The surface covered here belongs to a YbjN domain-containing protein from an unclassified Sphingopyxis. It offers strands rich in phenylalanine, with lysine, arginine and aspartate set among them, plus loops and part of a helix. Every structure was modelled, and every change in binding was judged by how a structure prediction model rated the interface, not in the lab.

Target sequence: MRKMAGYCAAGLALALASPASAELIDARSPKTIAALIESQGWQAEIDTPAGEPPFIKARRNGELFVAAFMNCTDGKNCKTLQFFFGFTDAKQVPLEKINEWNRDKRFARAYRDEEGDPVLAMDVDLDFRGLPRENVGELLNTWTGLMDSYRVFVRGE

Starting binder, 91 residues: MREFTEEELEKKVYSMAIFSYGKEGAQIGKNPEKLDKKLRSFSIEELEDTIKRLERHIEFLKKRENPNEKKIKNAEIILKRAKEVLEEKKQ

Here is the predicted structure of the unmutated complex.
Amino acid sequence: MRKMAGYCAAGLALALASPASAELIDARSPKTIAALIESQGWQAEIDTPAGEPPFIKARRNGELFVAAFMNCTDGKNCKTLQFFFGFTDAKQVPLEKINEWNRDKRFARAYRDEEGDPVLAMDVDLDFRGLPRENVGELLNTWTGLMDSYRVFVRGE
Amino acid sequence: MREFTEEELEKKVYSMAIFSYGKEGAQIGKNPEKLDKKLRSFSIEELEDTIKRLERHIEFLKKRENPNEKKIKNAEIILKRAKEVLEEKKQ
Repeated sequence: MRKMAGYCAAGLALALASPASAELIDARSPKTIAALIESQGWQAEIDTPAGEPPFIKARRNGELFVAAFMNCTDGKNCKTLQFFFGFTDAKQVPLEKINEWNRDKRFARAYRDEEGDPVLAMDVDLDFRGLPRENVGELLNTWTGLMDSYRVFVRGE
Repeated sequence: MREFTEEELEKKVYSMAIFSYGKEGAQIGKNPEKLDKKLRSFSIEELEDTIKRLERHIEFLKKRENPNEKKIKNAEIILKRAKEVLEEKKQ
């Protein structure tokens, strides 16, 4: 004959933490992207040319790059972002060297554009609700690190 | 060699925007319906500016050491349609 079976039901003290909605960053708001860039301690200027998608001119310690808004409807509600910069007066950078970058590096593609200029581009797909703010912040850090690497690479240092 | 100025970056951004659509960057000149829709969304002033920029860009493409004939042909298709749409809007 068993005389024991007390269960303590002390489970009601659980705090229901509301999940904080992670802020999702998409390409519909250039101001939000510019603010993220500025939160890194950098400068960001939104340019909105008539009849064209917006882009951001960003400066990291005086070093210029662009965040171009792409896949837009009527110049607005853009879905993707491309980080972009490059060099001119660099016709001596051979395609074999560009191919070495693409073989050895991740995330950003290198190419010589239609003027023969070596450029670096990193596309970010922000379609469908976008990415968490920290993800976009990390992509921005990845981009600027790749810019630093590309400067060394193109100069042969 | 040196990094691009702001003006040079602005020209590069324009070139990327005018010649492609979709996430794969398809040549818009190969899709007449998408091309027409984009061109008709422009005001007369925007379309005149686009035509001027296209003409300068085509001249640049033709002067390169090894011209890309496929890219030139695509840009010429876009230019021709832009001029046709402009004429229609001015009537």

On the target, Phe55, Leu64, Val66, Phe84 and Phe85 formed greasy strand surface, while Lys57, Asp113 and Asp117 supplied charge. The Pro49 to Pro53 loop, the Thr88 to Gln92 loop and helix residues Arg151, Val154 and Arg155 completed the site. The binder met it mainly with its N-terminal loop and helix 1, helped by helix 4 and Lys71 on helix 5. Each mutant was built on the best design so far and replaced it only if predicted to bind better.

## Mutant 1: positions 1, 10 and 13

Binding to the target under methionine 1 to arginine, glutamate 10 to tryptophan and valine 13 to lysine was predicted to be impaired. In the binder's N-terminal loop, Met1 had rested on target Phe87, Ala90 and Val154. On helix 1, Glu10 had paired with target Lys57 and Val13 had covered target Phe55 and Val66. The mutant could not be placed with confidence, so its new contacts are unknown. Lysine's charge probably suited that greasy pair poorly. The starting design stayed in place.

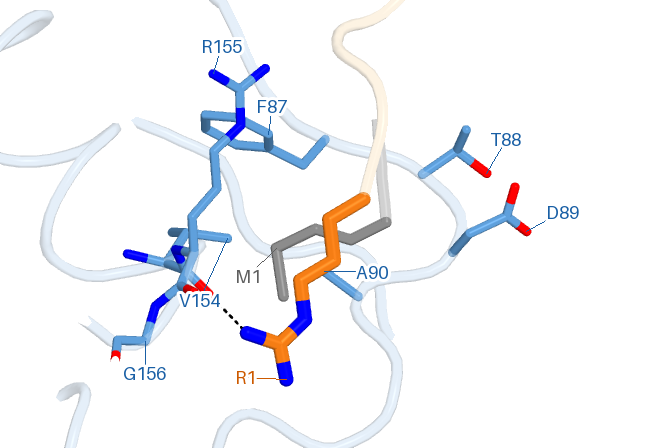
Close-up of methionine 1 to arginine, with the old side chain gray, the new one orange, and target residues including Phe87, Ala90, Val154 and Arg155 blue. Only one of the repeated predictions is pictured each time, with dashes for its possible hydrogen bonds; some don't hold up in repeat predictions, and the text doesn't count them.

## Mutant 2: positions 9 and 57

The substitutions leucine 9 to aspartate and histidine 57 to arginine seemed to hurt binding badly, by prediction. Leu9, on binder helix 1, had nestled against target Leu64, Val66 and Phe84; His57, on helix 4, had no steady contact. The model again gave no trustworthy placement. A likely reason is that aspartate put a charge where the target is hydrophobic. Neither substitution was kept.

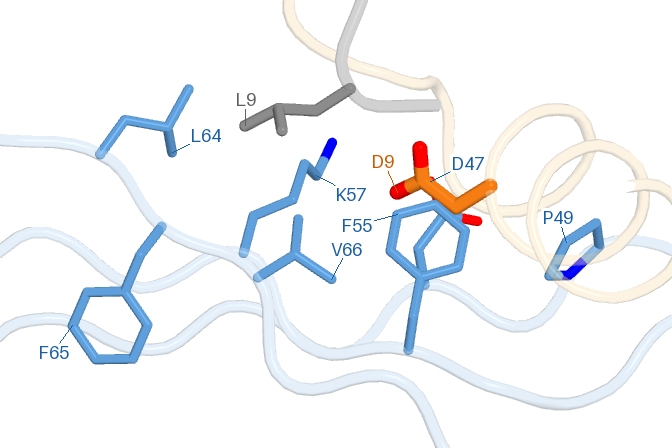
Close-up of leucine 9 to aspartate, the variant laid onto the earlier design's pose, with target Phe55, Leu64, Phe65 and Val66 among the residues drawn.

## Mutant 3: positions 2 and 29

Arginine 2 to lysine and glycine 29 to alanine, applied to this binder, were predicted to yield a tighter binder of the target. Residue 2 lies in the N-terminal loop, where its backbone stayed hydrogen-bonded to the backbone of target Thr88. With lysine, the binder's backbone also bonded to target Asp89, and the residue now packed there. Residue 29, on helix 2, touched nothing before or after. The whole pose shifted, and lysine kept arginine's positive charge, so the contacts do not settle the cause. Both substitutions were carried forward.

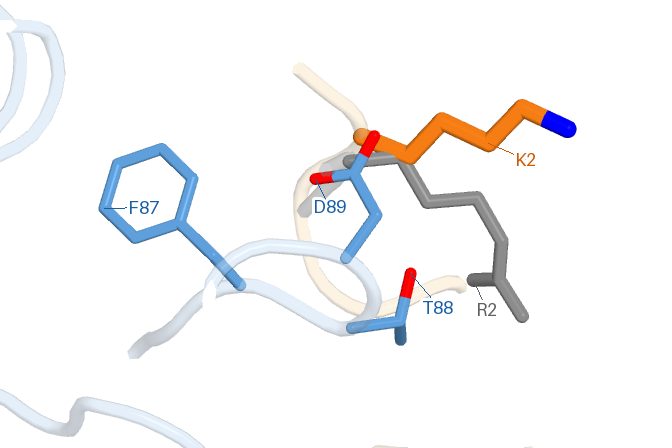
Close-up of arginine 2 to lysine, with target Phe87, Thr88 and Asp89 drawn.

## Mutant 4: positions 9 and 16

Binding to the target under leucine 9 to valine and methionine 16 to arginine was predicted to be severely impaired. Both residues sit on binder helix 1. Leu9 had covered target Leu64, Phe65, Val66 and Phe84, and Met16 had also leaned on Phe84. No reliable pose emerged. Valine is hydrophobic but smaller than leucine, and may have filled the site less well; the share owed to arginine 16 remained open. The best design so far was unchanged.

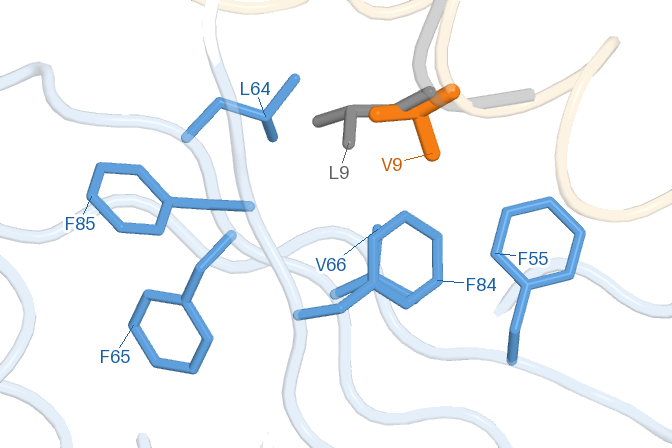
Close-up of leucine 9 to valine, with target Phe55, Leu64, Phe65, Val66, Phe84 and Phe85 drawn.

## Mutant 5: positions 42 and 68

The substitutions phenylalanine 42 to methionine and asparagine 68 to leucine seemed, in the model, to hurt binding strongly. Phe42, in a binder loop, had lain against target Ala50 and Gly51. Asn68, in another loop, had made only glancing contact with target Glu114. The mutant's placement was too uncertain to read. Losing the aromatic ring at 42 may have mattered, though the pair was never separated. Both were dropped.

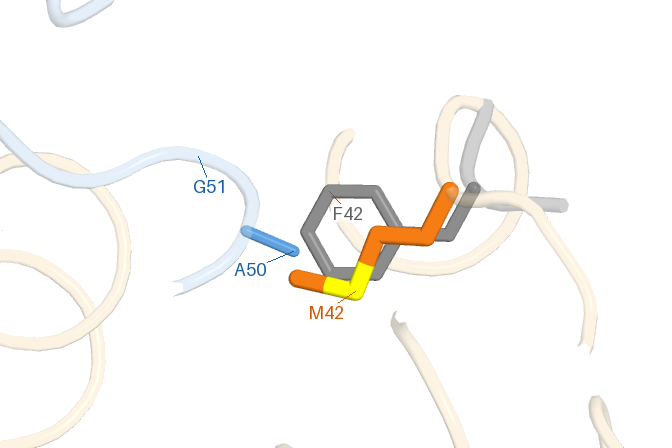
Close-up of phenylalanine 42 to methionine, the variant laid onto the earlier design's pose, with target Ala50 and Gly51 drawn.

## Mutant 6: positions 1 and 11

Methionine 1 to asparagine and lysine 11 to phenylalanine, applied to this binder, were predicted to yield a much tighter binder of the target. Met1 had touched target Phe87, Ala90, Val154 and Arg155; Asn1 kept only Ala90. On helix 1, Lys11 had been idle, whereas Phe11 packed against target Glu115. Elsewhere, the binder's Glu3 added a salt bridge to target Arg155. Position 1 lost contacts while the prediction rose, so contacts alone do not explain the gain. Both substitutions entered the best design so far.

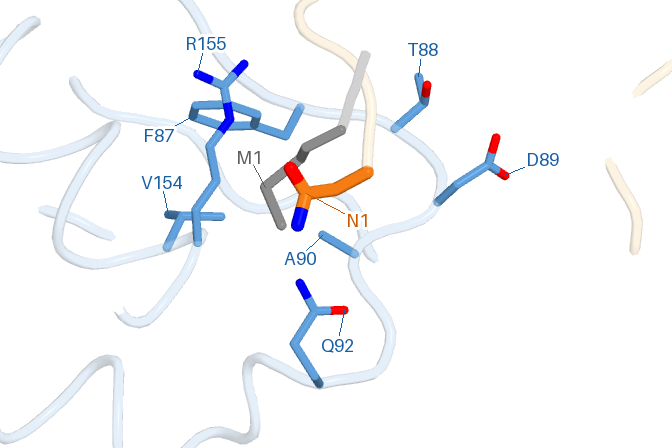
Close-up of methionine 1 to asparagine, with target Phe87, Ala90, Val154 and Arg155 among the residues drawn.

## Mutant 7: positions 1, 16 and 53

Binding to the target under asparagine 1 to glutamate, methionine 16 to tyrosine and arginine 53 to lysine was predicted to be impaired. Glu1 gained plenty, including a salt bridge to target Arg155 and a hydrogen bond to target Gln92. But Tyr16 lost Met16's contact with target Phe84. On helix 4, Lys53 lost both Arg53's salt bridge to target Asp47 and its packing on Pro49. Those losses perhaps outweighed the gains at position 1. The previous best stood.

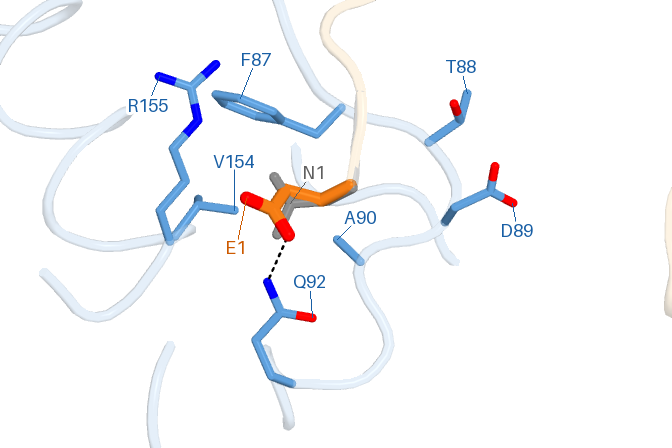
Close-up of asparagine 1 to glutamate, with target Phe87, Ala90, Gln92, Val154 and Arg155 among the residues drawn.

## Mutant 8: positions 1 and 53

The substitutions asparagine 1 to phenylalanine and arginine 53 to valine seemed, by prediction, to hurt binding greatly. Phe1 spread over target Phe87, Ala90, Gln92, Val93, Val154 and Arg155, far more than Asn1 had touched. Val53 made no steady contact, giving up target Asp47 and Pro49, and the binder's Glu3 lost its salt bridge to Arg155. Valine has no charge to pair with Asp47, which may be part of the cause. Neither change survived.

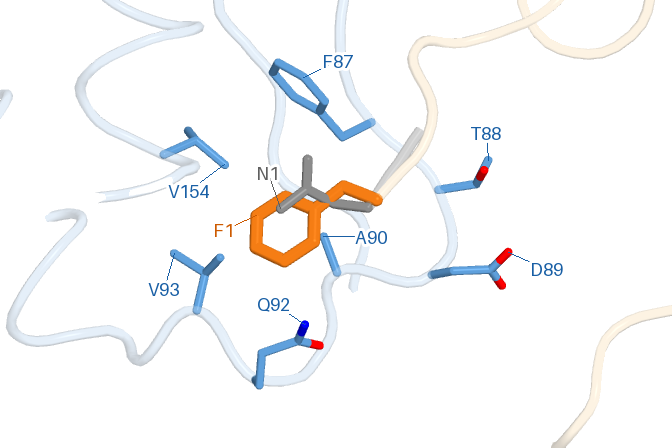
Close-up of asparagine 1 to phenylalanine, with target Phe87, Ala90, Gln92, Val93 and Val154 among the residues drawn.

## Mutant 9: positions 4 and 12

Phenylalanine 4 to histidine and lysine 12 to histidine, applied to this binder, were predicted to yield a looser binder of the target. In the N-terminal loop, His4 kept the backbone pairing with target Gly86 and gained a hydrogen bond to Asp117, but no longer covered Phe85 or Val119. On helix 1, His12 still touched target Phe84 yet lost Lys12's salt bridges to Asp113, Glu115 and Asp117. Losing that charge pairing plausibly cost the most, though the two were not tested apart. The earlier design was retained.

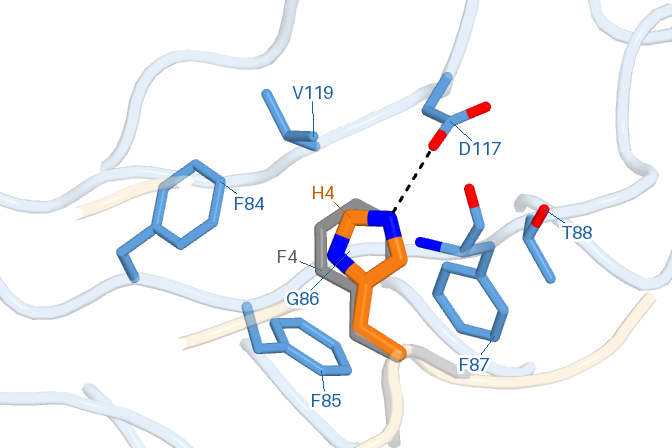
Close-up of phenylalanine 4 to histidine, with target Phe84, Phe85, Gly86, Phe87, Thr88, Asp117 and Val119 drawn.

## Mutant 10: positions 13 and 50

Binding to the target under valine 13 to alanine and threonine 50 to phenylalanine was predicted to be impaired. On helix 1, Ala13 still reached target Phe55 but gave up Val66 and Phe84. On helix 4, residue 50 merely traded a faint touch on target Ala50 for one on Glu52. Alanine is smaller than valine, which probably left the greasy surface less well covered. The best design so far did not change.

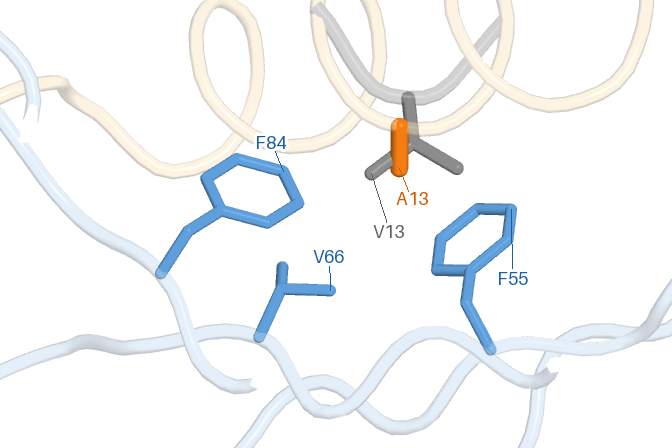
Close-up of valine 13 to alanine, with target Phe55, Val66 and Phe84 drawn.

## Mutant 11: positions 4 and 14

The substitutions phenylalanine 4 to tyrosine and tyrosine 14 to alanine seemed to hurt binding, according to the model. Tyr4 kept all of Phe4's contacts, added target Phe84 and formed a hydrogen bond to target Asp117. On helix 1, Ala14 lost Tyr14's light touches on target Pro49 and Glu52. Elsewhere, the binder's Phe11 came away from Glu115. The gains at position 4 do not explain the decline, and the pair leaves its source unresolved. Neither was adopted.

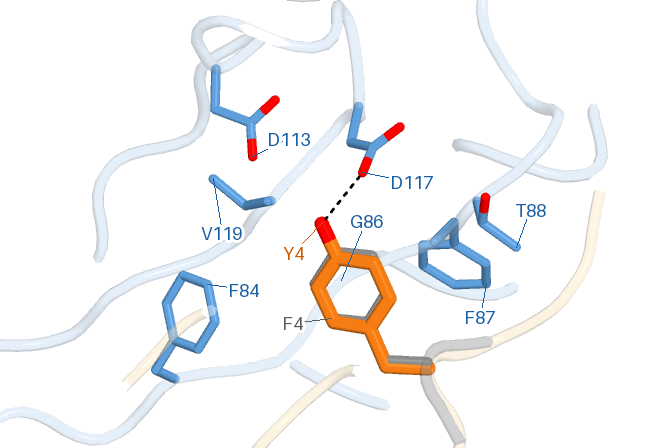
Close-up of phenylalanine 4 to tyrosine, with target Phe84, Gly86, Phe87, Thr88, Asp113, Asp117 and Val119 drawn.

## Mutant 12: positions 53 and 71

Arginine 53 to valine and lysine 71 to glutamine, applied to this binder, were predicted to yield a much looser binder of the target. Val53, on helix 4, again lost target Asp47 and Pro49. On helix 5, Lys71 had formed a salt bridge to target Glu114; Gln71 instead made a hydrogen bond to Glu115 and packed on it. Both substitutions removed a positive charge facing an acidic residue, a reasonable explanation for the drop. Arg53 and Lys71 remained.

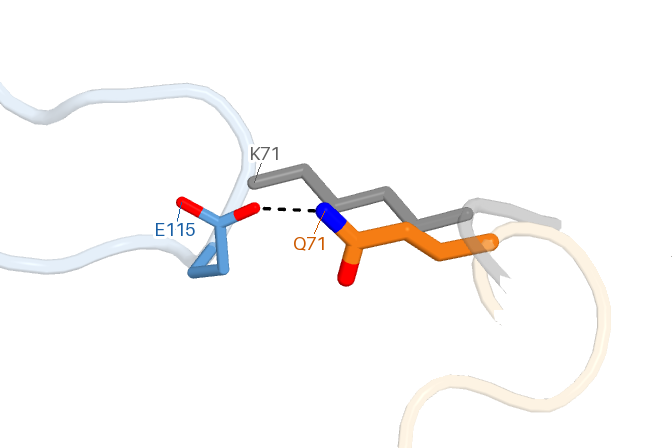
Close-up of lysine 71 to glutamine, the old binder laid onto the new pose, with target Glu115 drawn.

## Mutant 13: positions 14 and 42

Binding to the target under tyrosine 14 to tryptophan and phenylalanine 42 to leucine was predicted to be impaired. Trp14 packed more firmly on target Pro49 than Tyr14 had. In its loop, Leu42 held target Ala50 but let go of Gly51. Leucine is hydrophobic but lacks phenylalanine's flat ring, which may have counted here. The two changes were set aside.

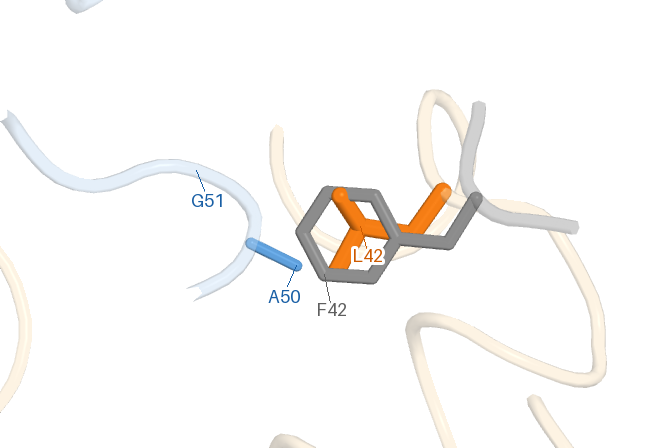
Close-up of phenylalanine 42 to leucine, with target Ala50 and Gly51 drawn.

## Mutant 14: positions 8 and 46

The substitutions glutamate 8 to tyrosine and glutamate 46 to isoleucine seemed, by prediction, to hurt binding heavily. On helix 1, Tyr8 packed on target Thr88 and gained a hydrogen bond to Asp117. On helix 4, Ile46 touched target Ala50 just as Glu46 had. Away from these sites, the binder's Glu3 lost its salt bridge to Arg155, and Phe42 lost Ala50. The contacts at the changed positions do not account for so large a fall. The prior design held.

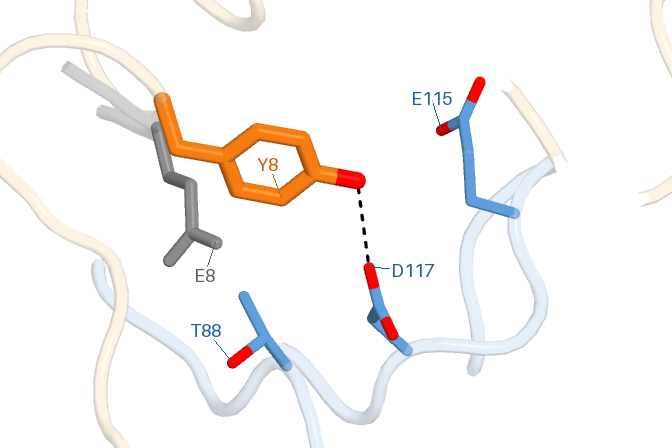
Close-up of glutamate 8 to tyrosine, with target Thr88, Glu115 and Asp117 drawn.

## Mutant 15: positions 6, 16 and 57

Glutamate 6 to glutamine, methionine 16 to arginine and histidine 57 to tyrosine, applied to this binder, were predicted to yield a tighter binder of the target. On helix 1, Gln6 still packed on target Lys57 but gave up salt bridges to Lys57 and Arg59. Arg16 exchanged Met16's contact with target Phe84 for a hydrogen bond to Gln82. Tyr57, on helix 4, touched nothing steadily. Glu6 had also sat near target Glu45, so neutral glutamine may have eased a repulsion. All three substitutions were carried forward together.

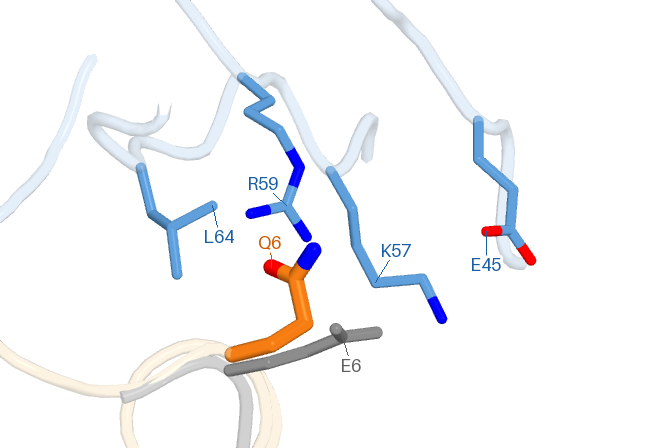
Close-up of glutamate 6 to glutamine, with target Glu45, Lys57, Arg59 and Leu64 drawn.

## Mutant 16: positions 9, 12 and 24

Binding to the target under leucine 9 to isoleucine, lysine 12 to tryptophan and glutamate 24 to lysine was predicted to be impaired. Ile9 kept target Leu64 but lost Phe65, Val66, Phe84 and Phe85. Trp12 covered more surface, including target Val119, but surrendered all three of Lys12's salt bridges. In a loop, Lys24 removed a like charge near target Glu114 without gaining a contact. The pose shifted too. The lost charge pairs at 12 are a likely contributor. None of the three was kept.

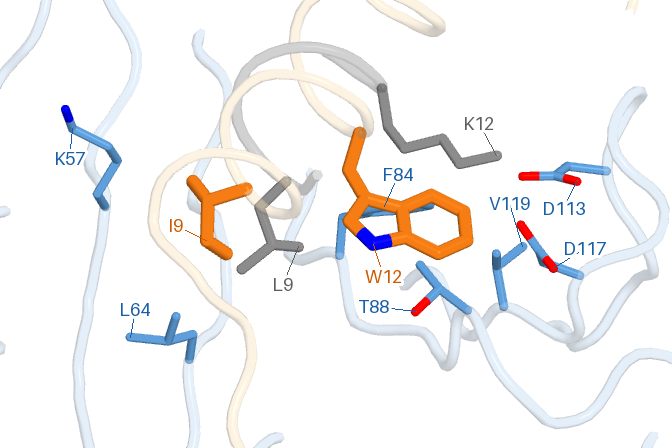
Close-up of lysine 12 to tryptophan and leucine 9 to isoleucine, with target Lys57, Leu64, Phe84, Thr88, Asp113, Asp117 and Val119 drawn.

## Mutant 17: positions 3 and 4

The substitutions glutamate 3 to tryptophan and phenylalanine 4 to leucine seemed to hurt binding severely, in the model's estimate. Both lie in the N-terminal loop. Trp3 still packed on target Phe85, Phe87 and Arg151 but lost Glu3's salt bridge to Arg151. Leu4 kept the backbone pairing with Gly86 but lost Phe84, Phe85, Asp117 and Val119. Lost charge at 3 and a lost ring at 4 both fit the fall. The best design so far remained the one from mutant 15.

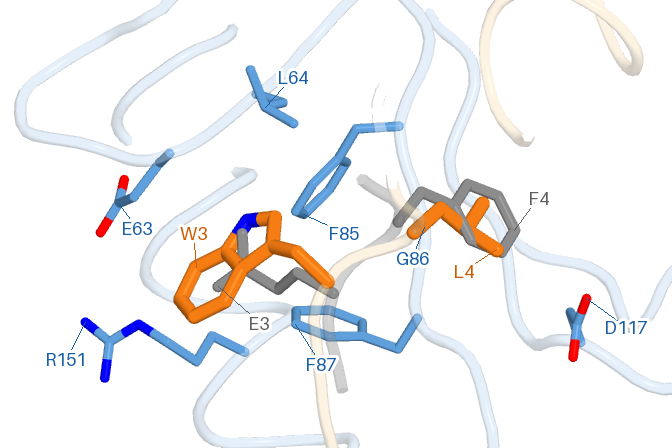
Close-up of phenylalanine 4 to leucine and glutamate 3 to tryptophan, with target Glu63, Leu64, Phe85, Gly86, Phe87, Asp117 and Arg151 drawn.

## The final design and what this target wants

The overall best was therefore mutant 15, carrying seven substitutions at positions 1, 2, 6, 11, 16, 29 and 57. It was predicted to bind far better than the starting design.

Final binder: NKEFTQEELEFKVYSRAIFSYGKEGAQIAKNPEKLDKKLRSFSIEELEDTIKRLERYIEFLKKRENPNEKKIKNAEIILKRAKEVLEEKKQ

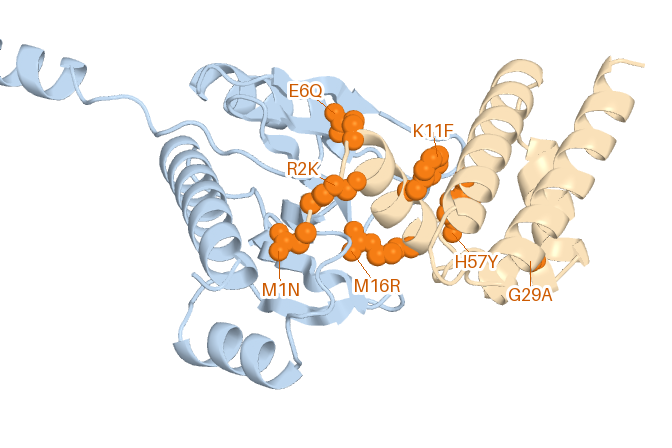
The whole final complex, with the target pale blue, the binder pale orange, and the side chains that differ from the start shown as orange spheres.

The predictions favored a greasy core ringed by matched charges. Leucine at 9 and valine at 13 suited target Leu64, Val66 and the nearby phenylalanines; aspartate, valine and isoleucine at 9, and lysine and alanine at 13, all appeared in poorer mutants. Phenylalanine was favored at 4, over histidine, tyrosine and leucine, and at 42, over methionine and leucine.

Around that core, the predictions favored keeping Lys12 for target Asp113, Glu115 and Asp117, Arg53 for Asp47, Lys71 for Glu114 and Glu3 for Arg151. Replacements that gave up these salt bridges always came with weaker predicted binding, even when they covered more surface. Yet not every salt bridge was worth keeping: glutamine at 6 gave up two in a better mutant. At position 1, small, polar asparagine fared better than larger or charged side chains, despite touching less.

Some doubt remains, because every mutant combined substitutions. Arginine at 16 appeared in both a much poorer mutant and a better one, so its own effect is unclear, and the gains at 2, 11, 29 and 57 cannot be assigned singly. What the predictions advise against is charge or lost bulk in the greasy core, loss of the positive charges facing the target's acids, and trust in added contacts alone.